User: The target is an HTH cro/C1-type domain-containing protein.

Target sequence: MTPATGTLNVLYDLGLEDAADLTAQAQLAIKINDLIDQRQLTQAQVAALTGMTQPKVSQIRRYQLRNISLERLMRALVALDQHVEIRVRKARPSASAGISVTA

Starting minibinder: MNAKEKRDYIFSSLRNGIRENPNASDEDKAKLFYGIIDKIGIKDERLKKLMYTILMMLYQKAYEEMQ

Co-folded model of the target and the binder:
């Protein structure tokens, strides 16, 4: 089962196509916060590891992502010892093109 | 509710929530968002977390537009 597929269907079913552009940001921030929780890192420790300010870390912790780019989120994951792969493929004939993050 | 009704409910709930509590705490926002999530019928825990995050970003956008 792929949660990402169900996620995209829910957003389109709700007429939230503008929010679909935010799905990748949301998925990356969720991964970051899960890692912070798993490793029991404080916001100060995250700031030190990522080079971000503590206010920026707090924004990510609270899912206030409006001013936080995909690049910033990917760099934060790398700083937290994650490997990020980007795969580009042709959109399936029955689906609109988009950006998604897989587990 | 059909898709249009759910969409209208989401945006009206966010705007009313901002109007009624413009200095909402994180706890206040969480109550608002989980109320919306419950009303639109999302039961899967992974999908709830994603929807919460989307609602926060929509909340921020709505807040700015209402200034």
């Amino acid at each position: 089962m792929t949660p990402a597929t169900g996620t995209l269907n829910v957003l389109y079913d709700l007429g939230l196509e503008d929010a679909a552009d935010l799905t990748a940001q949301a998925q990356l921030a969720i991964k970051i916060n899960d890692l912070i929780d798993q490793r029991q890192l404080t916001q100060a420790q995250v700031a030190a590891l990522t080079g971000m300010t503590q206010p920026k870390v707090s924004q990510i912790r609270r899912y206030q992502l409006r001013n936080i780019s995909l690049e910033r989120l990917m760099r934060a994951l790398v700083a937290l010892d994650q490997h990020v792969e980007i795969r580009v493929r042709k959109a399936r004939p029955s689906a609109s093109a988009g950006i998604s993050v897989t587990a | 509710m059909n898709a249009k009704e759910k969409r209208d409910y989401i945006f009206s709930s966010l705007r009313n929530g901002i109007r009624e509590n413009p200095n909402a705490s994180d706890e206040d926002k969480a109550k608002l968002f989980y109320g919306i999530i419950d009303k639109i019928g999302i039961k899967d825990e992974r999908l709830k977390k994603l929807m919460y995050t989307i609602l926060m970003m929509l909340y921020q956008k709505a807040y700015e537009e209402m200034q």

All structures and binding outcomes here come from computed models of the complex, not from measurement.

In the first round, what does valine in place of the binder's Leu50 do to the strength of the complex?

Advisor: It is predicted to weaken it, so the starting design remains the reference, the best so far and the one that receives the next mutation. Leu50, in helix 3, lies against the target's Thr7 and Ile30. The shorter valine keeps only Thr7, and losing Ile30 may be the cost here.

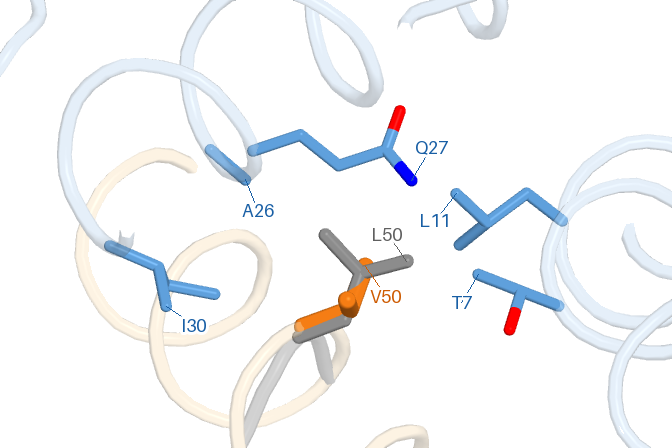
Valine (orange) in place of Leu50 (gray), with target residues including Thr7 and Ile30 in blue. These views use one predicted model apiece and draw its polar contacts as dashes; the discussion ignores those that don't recur across predictions.

User: What is the expected binding outcome of tryptophan in place of Met57?

Advisor: Probably diminished binding. This flexible helix 3 methionine fits among the target's Leu22, Ala26 and Leu65. Tryptophan meets Leu22 and Arg66 instead, and the binder's Gln60 loses its hydrogen bond to the Leu65 backbone, suggesting that the rigid ring is too bulky.

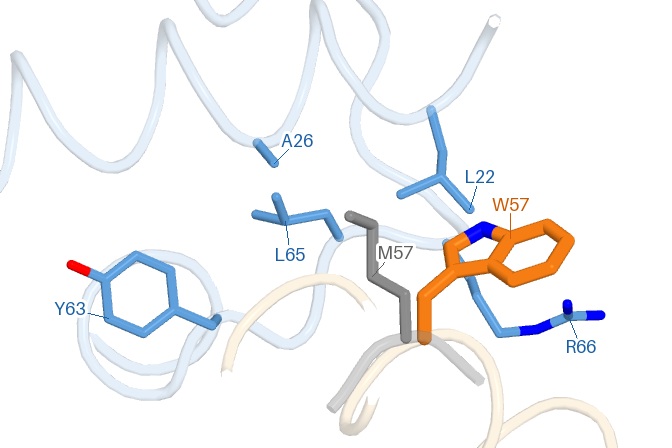
Tryptophan in place of Met57, with the target's Leu22, Ala26, Leu65 and Arg66.

User: Is complex formation favoured or disfavoured by serine in place of Gln60?

Advisor: Disfavoured, in the prediction. From helix 3, glutamine rests against the target's Gln64 and Arg66 and hydrogen-bonds to the Leu65 backbone. Serine only grazes Arg66 and seems too short to engage this loop.

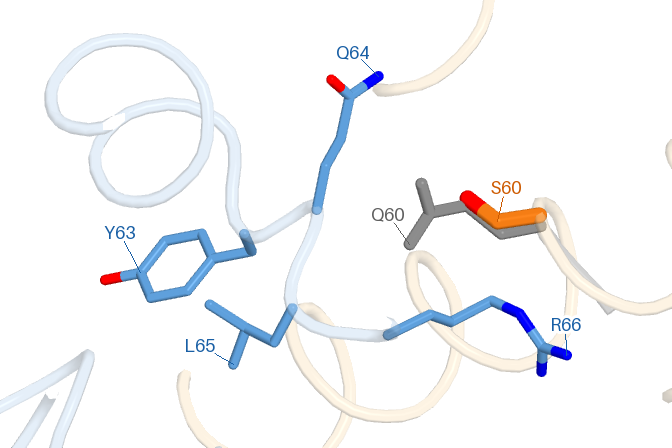
Serine in place of Gln60, beside the target's Gln64, Leu65 and Arg66.

User: What does valine in place of Arg7 do to the complex?

Advisor: It weakens the modelled complex. Arg7, in helix 1, hydrogen-bonds to the backbone of the target's Gly15. Valine, whose side chain cannot donate such a bond, leans on the target's Asp13 and Leu14. The binder's Lys6 and Tyr52 also lose touch with the target's Leu14 and Tyr63, respectively, so the cost may be spread out.

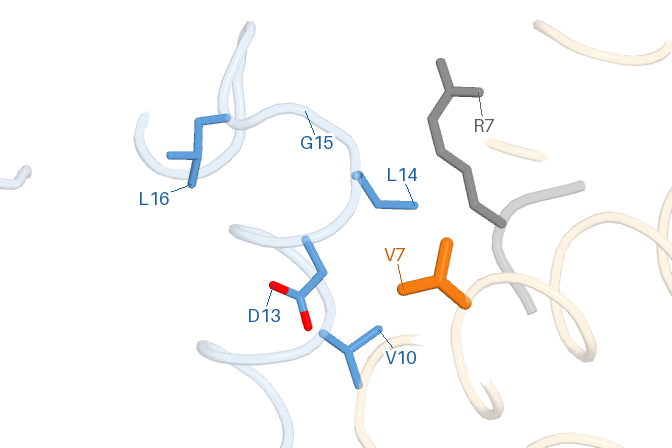
Valine in place of Arg7, near the target's Asp13, Leu14 and Gly15.

User: What is expected from threonine in place of Ile54?

Advisor: Binding is expected to diminish. Ile54, in helix 3, touches the target's Leu22. Threonine meets the target's Leu11 instead, and the binder's Gln60 loses its bond to the target's Leu65 backbone. A smaller, polar side chain plausibly suits these leucines less well.

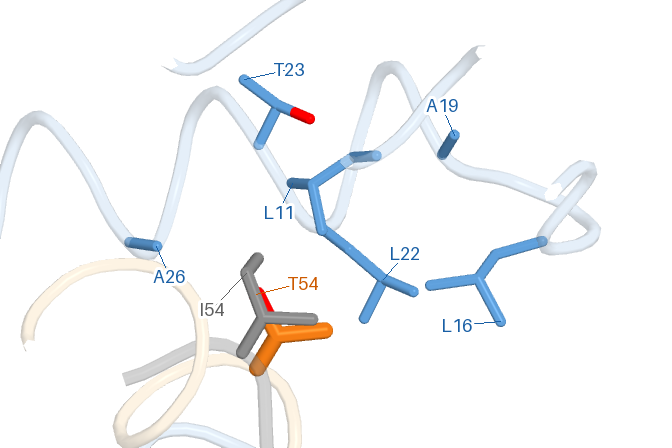
Threonine in place of Ile54, with the target's Leu11 and Leu22.

User: Does histidine in place of Lys49 favour or disfavour complex formation?

Advisor: It is predicted to disfavour it strongly. Lys49, in helix 3, lays its carbon chain against the target's Ile30 and forms a salt bridge with Asp34. Histidine is shorter and mostly uncharged, so it probably cannot do both jobs, though the modelled arrangement is too uncertain to show its contacts.

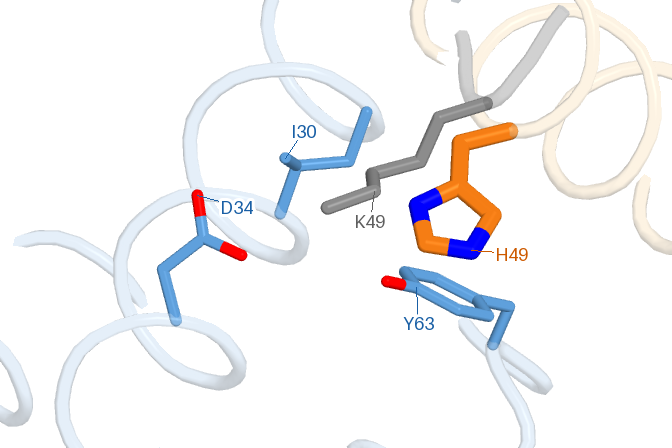
Histidine in place of Lys49, with the target's Ile30, Asp34 and Tyr63.

User: How does tryptophan in place of Asp26 affect the strength of the complex?

Advisor: It lowers the predicted strength. Asp26, in helix 2, forms a salt bridge with the target's Arg62, and tryptophan has no charge to offer. This variant cannot be placed reliably on the target, so what the ring touches is unknown.

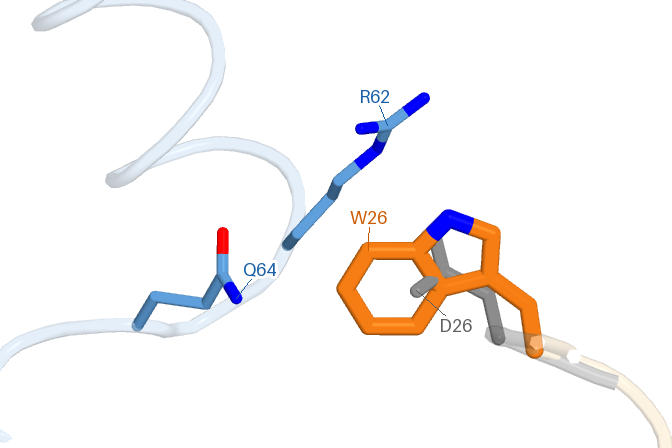
Tryptophan in place of Asp26, with the target's Arg62 and Gln64.

User: And the expected outcome of valine in place of Asp26?

Advisor: Probably diminished binding again, in the model. Valine gives up the salt bridge and finds no lasting partner, while the binder's Met56 loses the target's Tyr63. Two very different uncharged residues both fall short, which points to the missing negative charge.

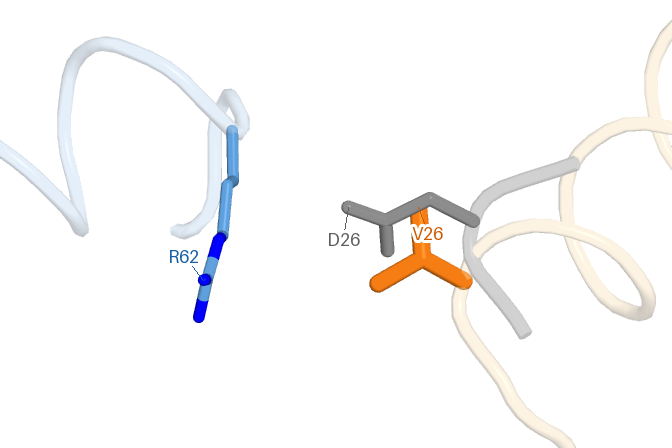
Valine in place of Asp26, with the target's Arg62.

User: Is complex formation favoured or disfavoured by alanine in place of Thr53?

Advisor: Strongly favoured in the prediction, and this variant becomes the reference. Both residues sit in helix 3 against the target's Ala26 and Tyr63, so the contacts alone do not explain the gain. Alanine may fit a tight space more easily, and it generally suits a helix better than threonine does.

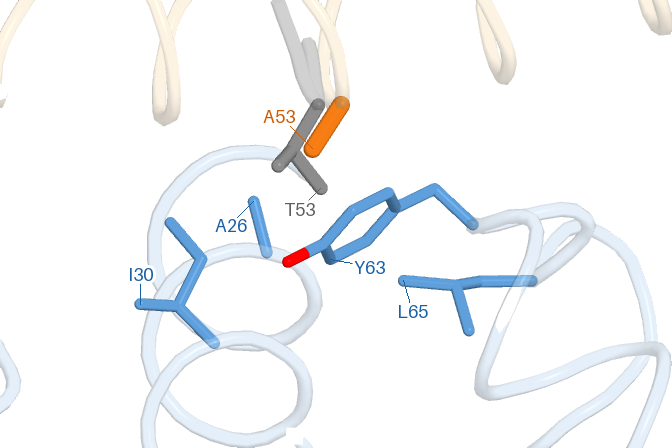
Alanine in place of Thr53, with the target's Ala26 and Tyr63.

User: With Ala53 carried forward, what does glutamate in place of Gln60 do to binding strength?

Advisor: Nothing notable is predicted, so Gln60 stays. In this reference, glutamine touches the target's Gln64 and Arg66 and hydrogen-bonds to the backbone of Leu65 and Arg66. The similarly sized glutamate keeps only the Gln64 contact, which suggests that those bonds are dispensable here.

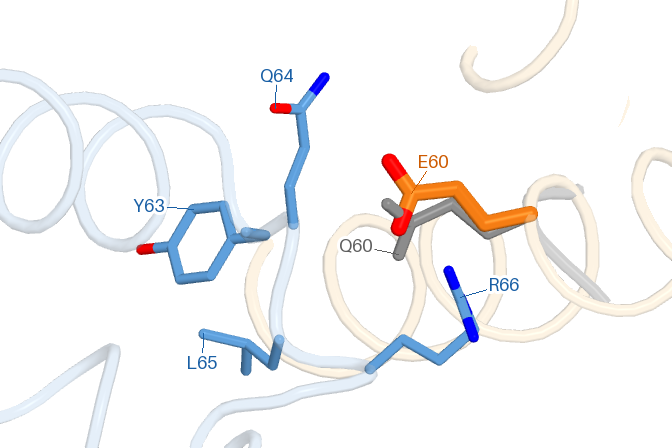
Glutamate in place of Gln60, beside the target's Gln64, Leu65 and Arg66.

User: What binding outcome is expected for glutamate in place of Asp26?

Advisor: Probably unchanged binding, and Asp26 is retained. The longer glutamate preserves the salt bridge with the target's Arg62, lies against that residue and hydrogen-bonds to Gln64. The binder's Ile40 also reaches the target's Leu14. These extras bring no clear benefit, consistent with charge being what matters at this position.

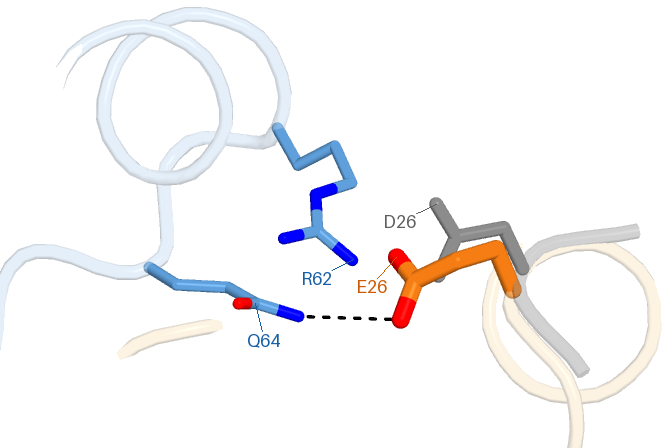
Glutamate in place of Asp26, with the target's Arg62 and Gln64.

User: Is the complex favoured or disfavoured by tyrosine in place of Ile54?

Advisor: Heavily disfavoured, according to the model. Isoleucine touches the target's Leu11 in this reference, while tyrosine reaches Leu11, Leu16, Ala19 and Leu22. The binder's Ala3 gains the target's Asp13, but Gln60 loses its backbone bonds to the target. Despite the added contacts, the large ring may crowd this hydrophobic patch.

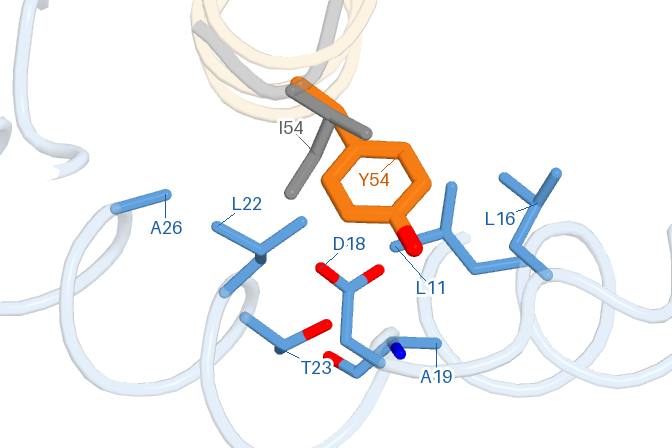
Tyrosine in place of Ile54, among the target's Leu11, Leu16, Ala19 and Leu22.

User: What does tryptophan in place of Ala53 do to the strength of the complex?

Advisor: It greatly weakens the predicted complex. Alanine nestles against the target's Ala26 and Tyr63, whereas tryptophan meets Gln64 and hydrogen-bonds to the Arg62 backbone, and the whole binder shifts. Its Asp26 and Lys49 lose their salt bridges, and Lys49 moves from the target's Ile30 to Tyr63. The binder's Arg46 now pairs with the target's Asp34, and its Ala3 touches the target's Asp13, without making up the loss. Position 53 apparently has little room.

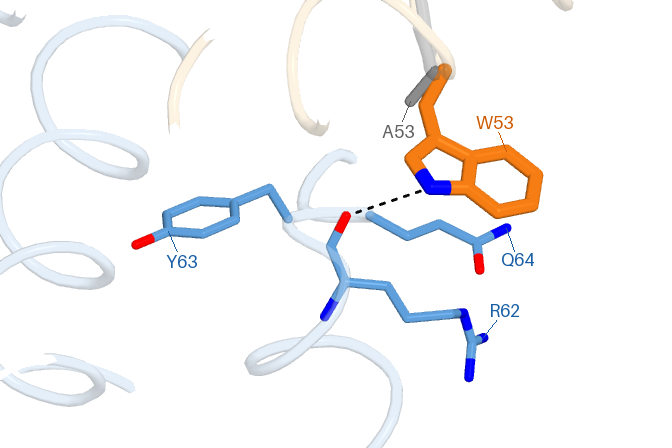
Tryptophan in place of Ala53, with the old binder overlaid on the new pose, near the target's Arg62, Tyr63 and Gln64.

User: What is the expected outcome of alanine in place of Lys6?

Advisor: Binding is expected to stay about level, so the reference stands. Lys6, in helix 1, rests on the target's Leu14, which alanine only brushes. Meanwhile the binder's Ala3 meets the target's Asp13, and its Arg7 bonds to the Leu14 backbone, perhaps offsetting the loss.

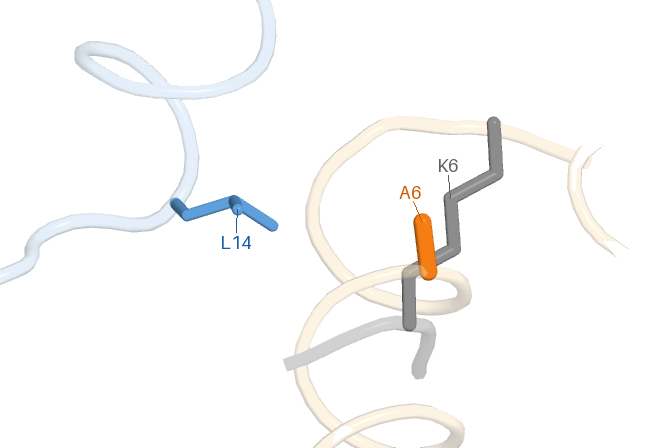
Alanine in place of Lys6, with the target's Leu14.

User: Does tyrosine in place of Lys61 favour or disfavour the complex?

Advisor: It disfavours it in the prediction. Lys61, in helix 3, touches the target's Arg66, and tyrosine adds Leu22. The binder's Ile40 and Glu64 gain contact with the target's Leu14 and Arg66, respectively, while its Ile54 loses the target's Leu11. These mixed changes offer no clear explanation.

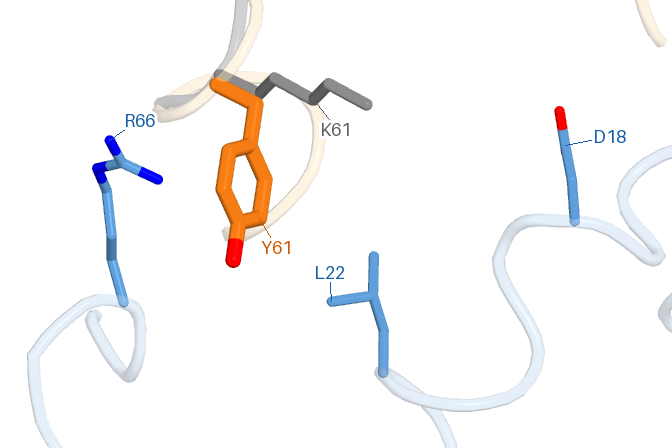
Tyrosine in place of Lys61, with the target's Asp18, Leu22 and Arg66.

User: What does tyrosine in place of Arg46 do to binding strength?

Advisor: It is predicted to strengthen binding, and Tyr46 joins Ala53 in the reference. Arg46, in helix 3, has no consistent partner, whereas tyrosine settles against the target's Ile30. Covering that hydrophobic side chain may explain the gain. Elsewhere, the binder's Arg7 forms a salt bridge with the target's Asp18, its Ile40 reaches the target's Leu14, and its Ile54 leaves the target's Leu11.

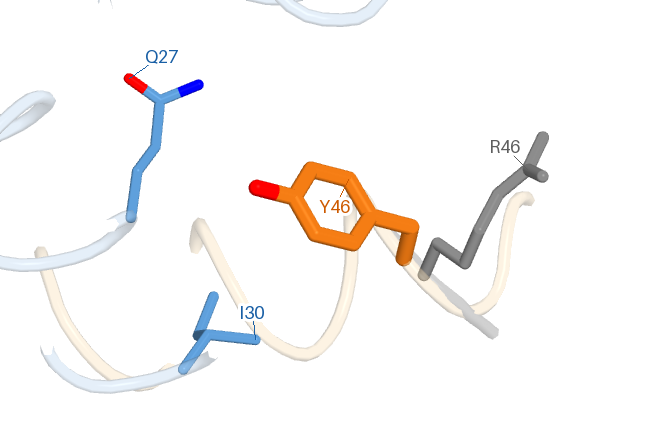
Tyrosine in place of Arg46, with the target's Gln27 and Ile30.

User: On this reference, what is the expected outcome of valine in place of Leu50?

Advisor: Probably improved binding, by the prediction, and Val50 is carried forward. Leucine here touches the target's Thr7, Thr23, Ala26 and Ile30, while valine touches Leu11 and Ile30. The binder's Tyr46 gains a hydrogen bond to the target's Gln27, and its Leu47 reaches the target's Leu8. In helix 1, Arg7 trades its links to the target's Gly15 and Asp18 for a bond to the Leu14 backbone, and the binder's Ile10 loses Leu14.

The same mutation fares worse in the first round. With Ala53 and Tyr46 present, a smaller residue may let the helix seat differently, though neither neighbour's part is isolated.

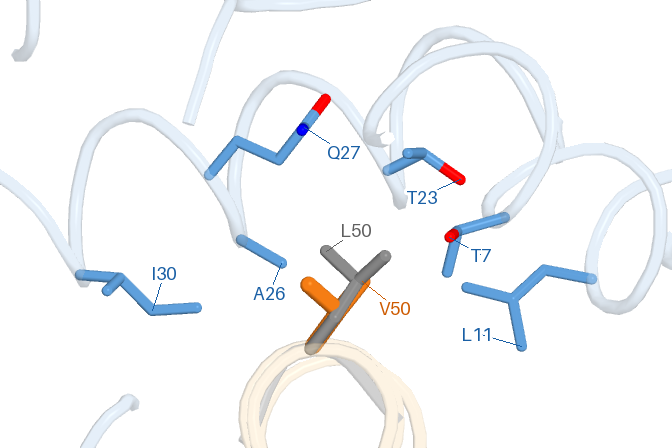
Valine in place of Leu50, with the target's Thr7, Leu11, Gln27 and Ile30.

User: Is complex formation now favoured or disfavoured by glutamate in place of Gln60?

Advisor: Neither; predicted formation is essentially unaffected, and Gln60 stays. This time both residues touch the target's Gln64 and Arg66 and bond to the backbone of Leu65 and Arg66. Taken with the serine round, this suggests that reach matters more than charge.

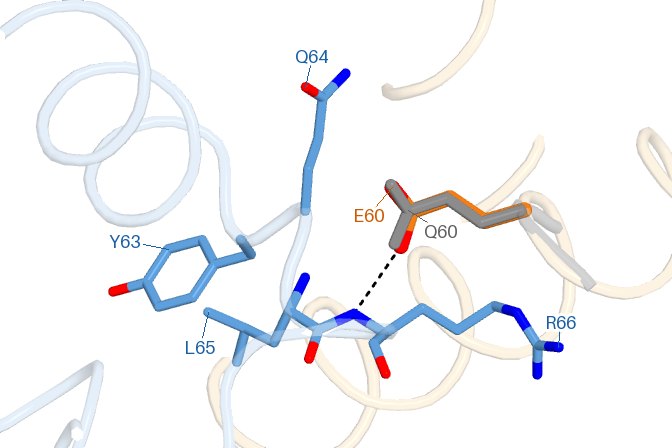
Glutamate in place of Gln60, alongside the target's Tyr63 to Arg66.

User: What does methionine in place of Leu58 do to the strength of the complex?

Advisor: Nothing notable in the model, so Leu58 is kept. Either residue reaches from helix 3 to the target's Leu16, although with methionine the binder's Phe11 loses its own contact there. The two similarly sized hydrophobic side chains appear interchangeable.

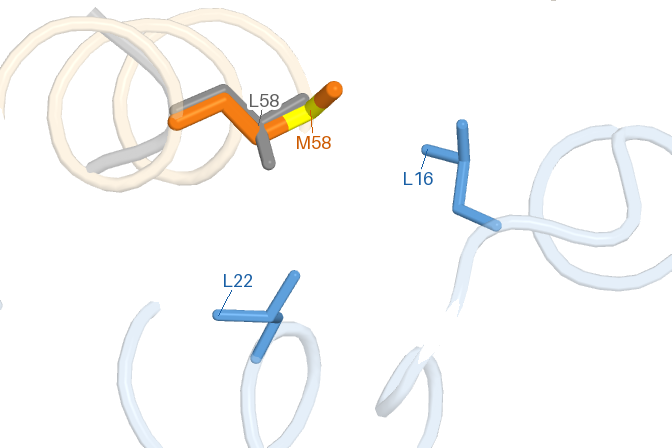
Methionine in place of Leu58, with the target's Leu16 and Leu22.

User: Which variant ranks highest overall?

Advisor: The one combining Tyr46, Val50 and Ala53. It is predicted to bind far better than the starting design, and its interface is modelled with confidence.

Its sequence: MNAKEKRDYIFSSLRNGIRENPNASDEDKAKLFYGIIDKIGIKDEYLKKVMYAILMMLYQKAYEEMQ

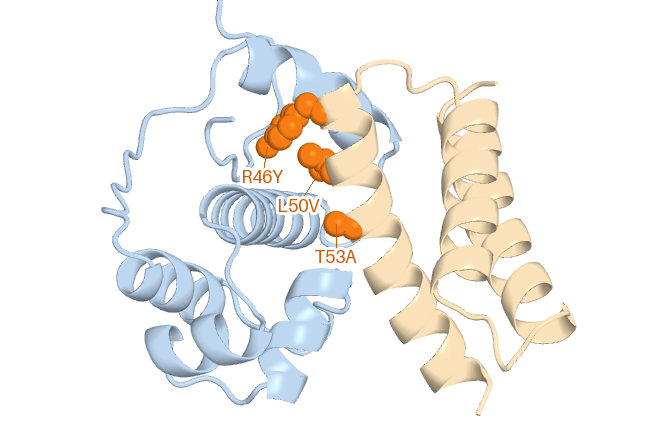
The whole final complex, with the target pale blue, the binder pale orange, and the binder's Tyr46, Val50 and Ala53 side chains as orange spheres.

User: What does this target want from a binder?

Advisor: The predictions favour a closely fitted helix 3 carrying most of the interface. That means a small residue at 53 against the target's Ala26 and Tyr63, and tyrosine at 46 by its Gln27 and Ile30. Valine is preferred at 50 with those two in place, but leucine in the starting design. Isoleucine at 54, methionine at 57, and leucine or methionine at 58 suit the target's leucine-rich surface.

Around this core, the models favour lysine at 49 for the target's Asp34, an acidic residue at 26 for its Arg62, glutamine or glutamate at 60 for its Gln64 to Arg66 loop, and arginine at 7 for its backbone near Leu14 and Gly15. They argue against large aromatics at 53, 54, 57 and 61, threonine at 53 or 54, short side chains at 7 and 60, and removing the charge at 26 or 49.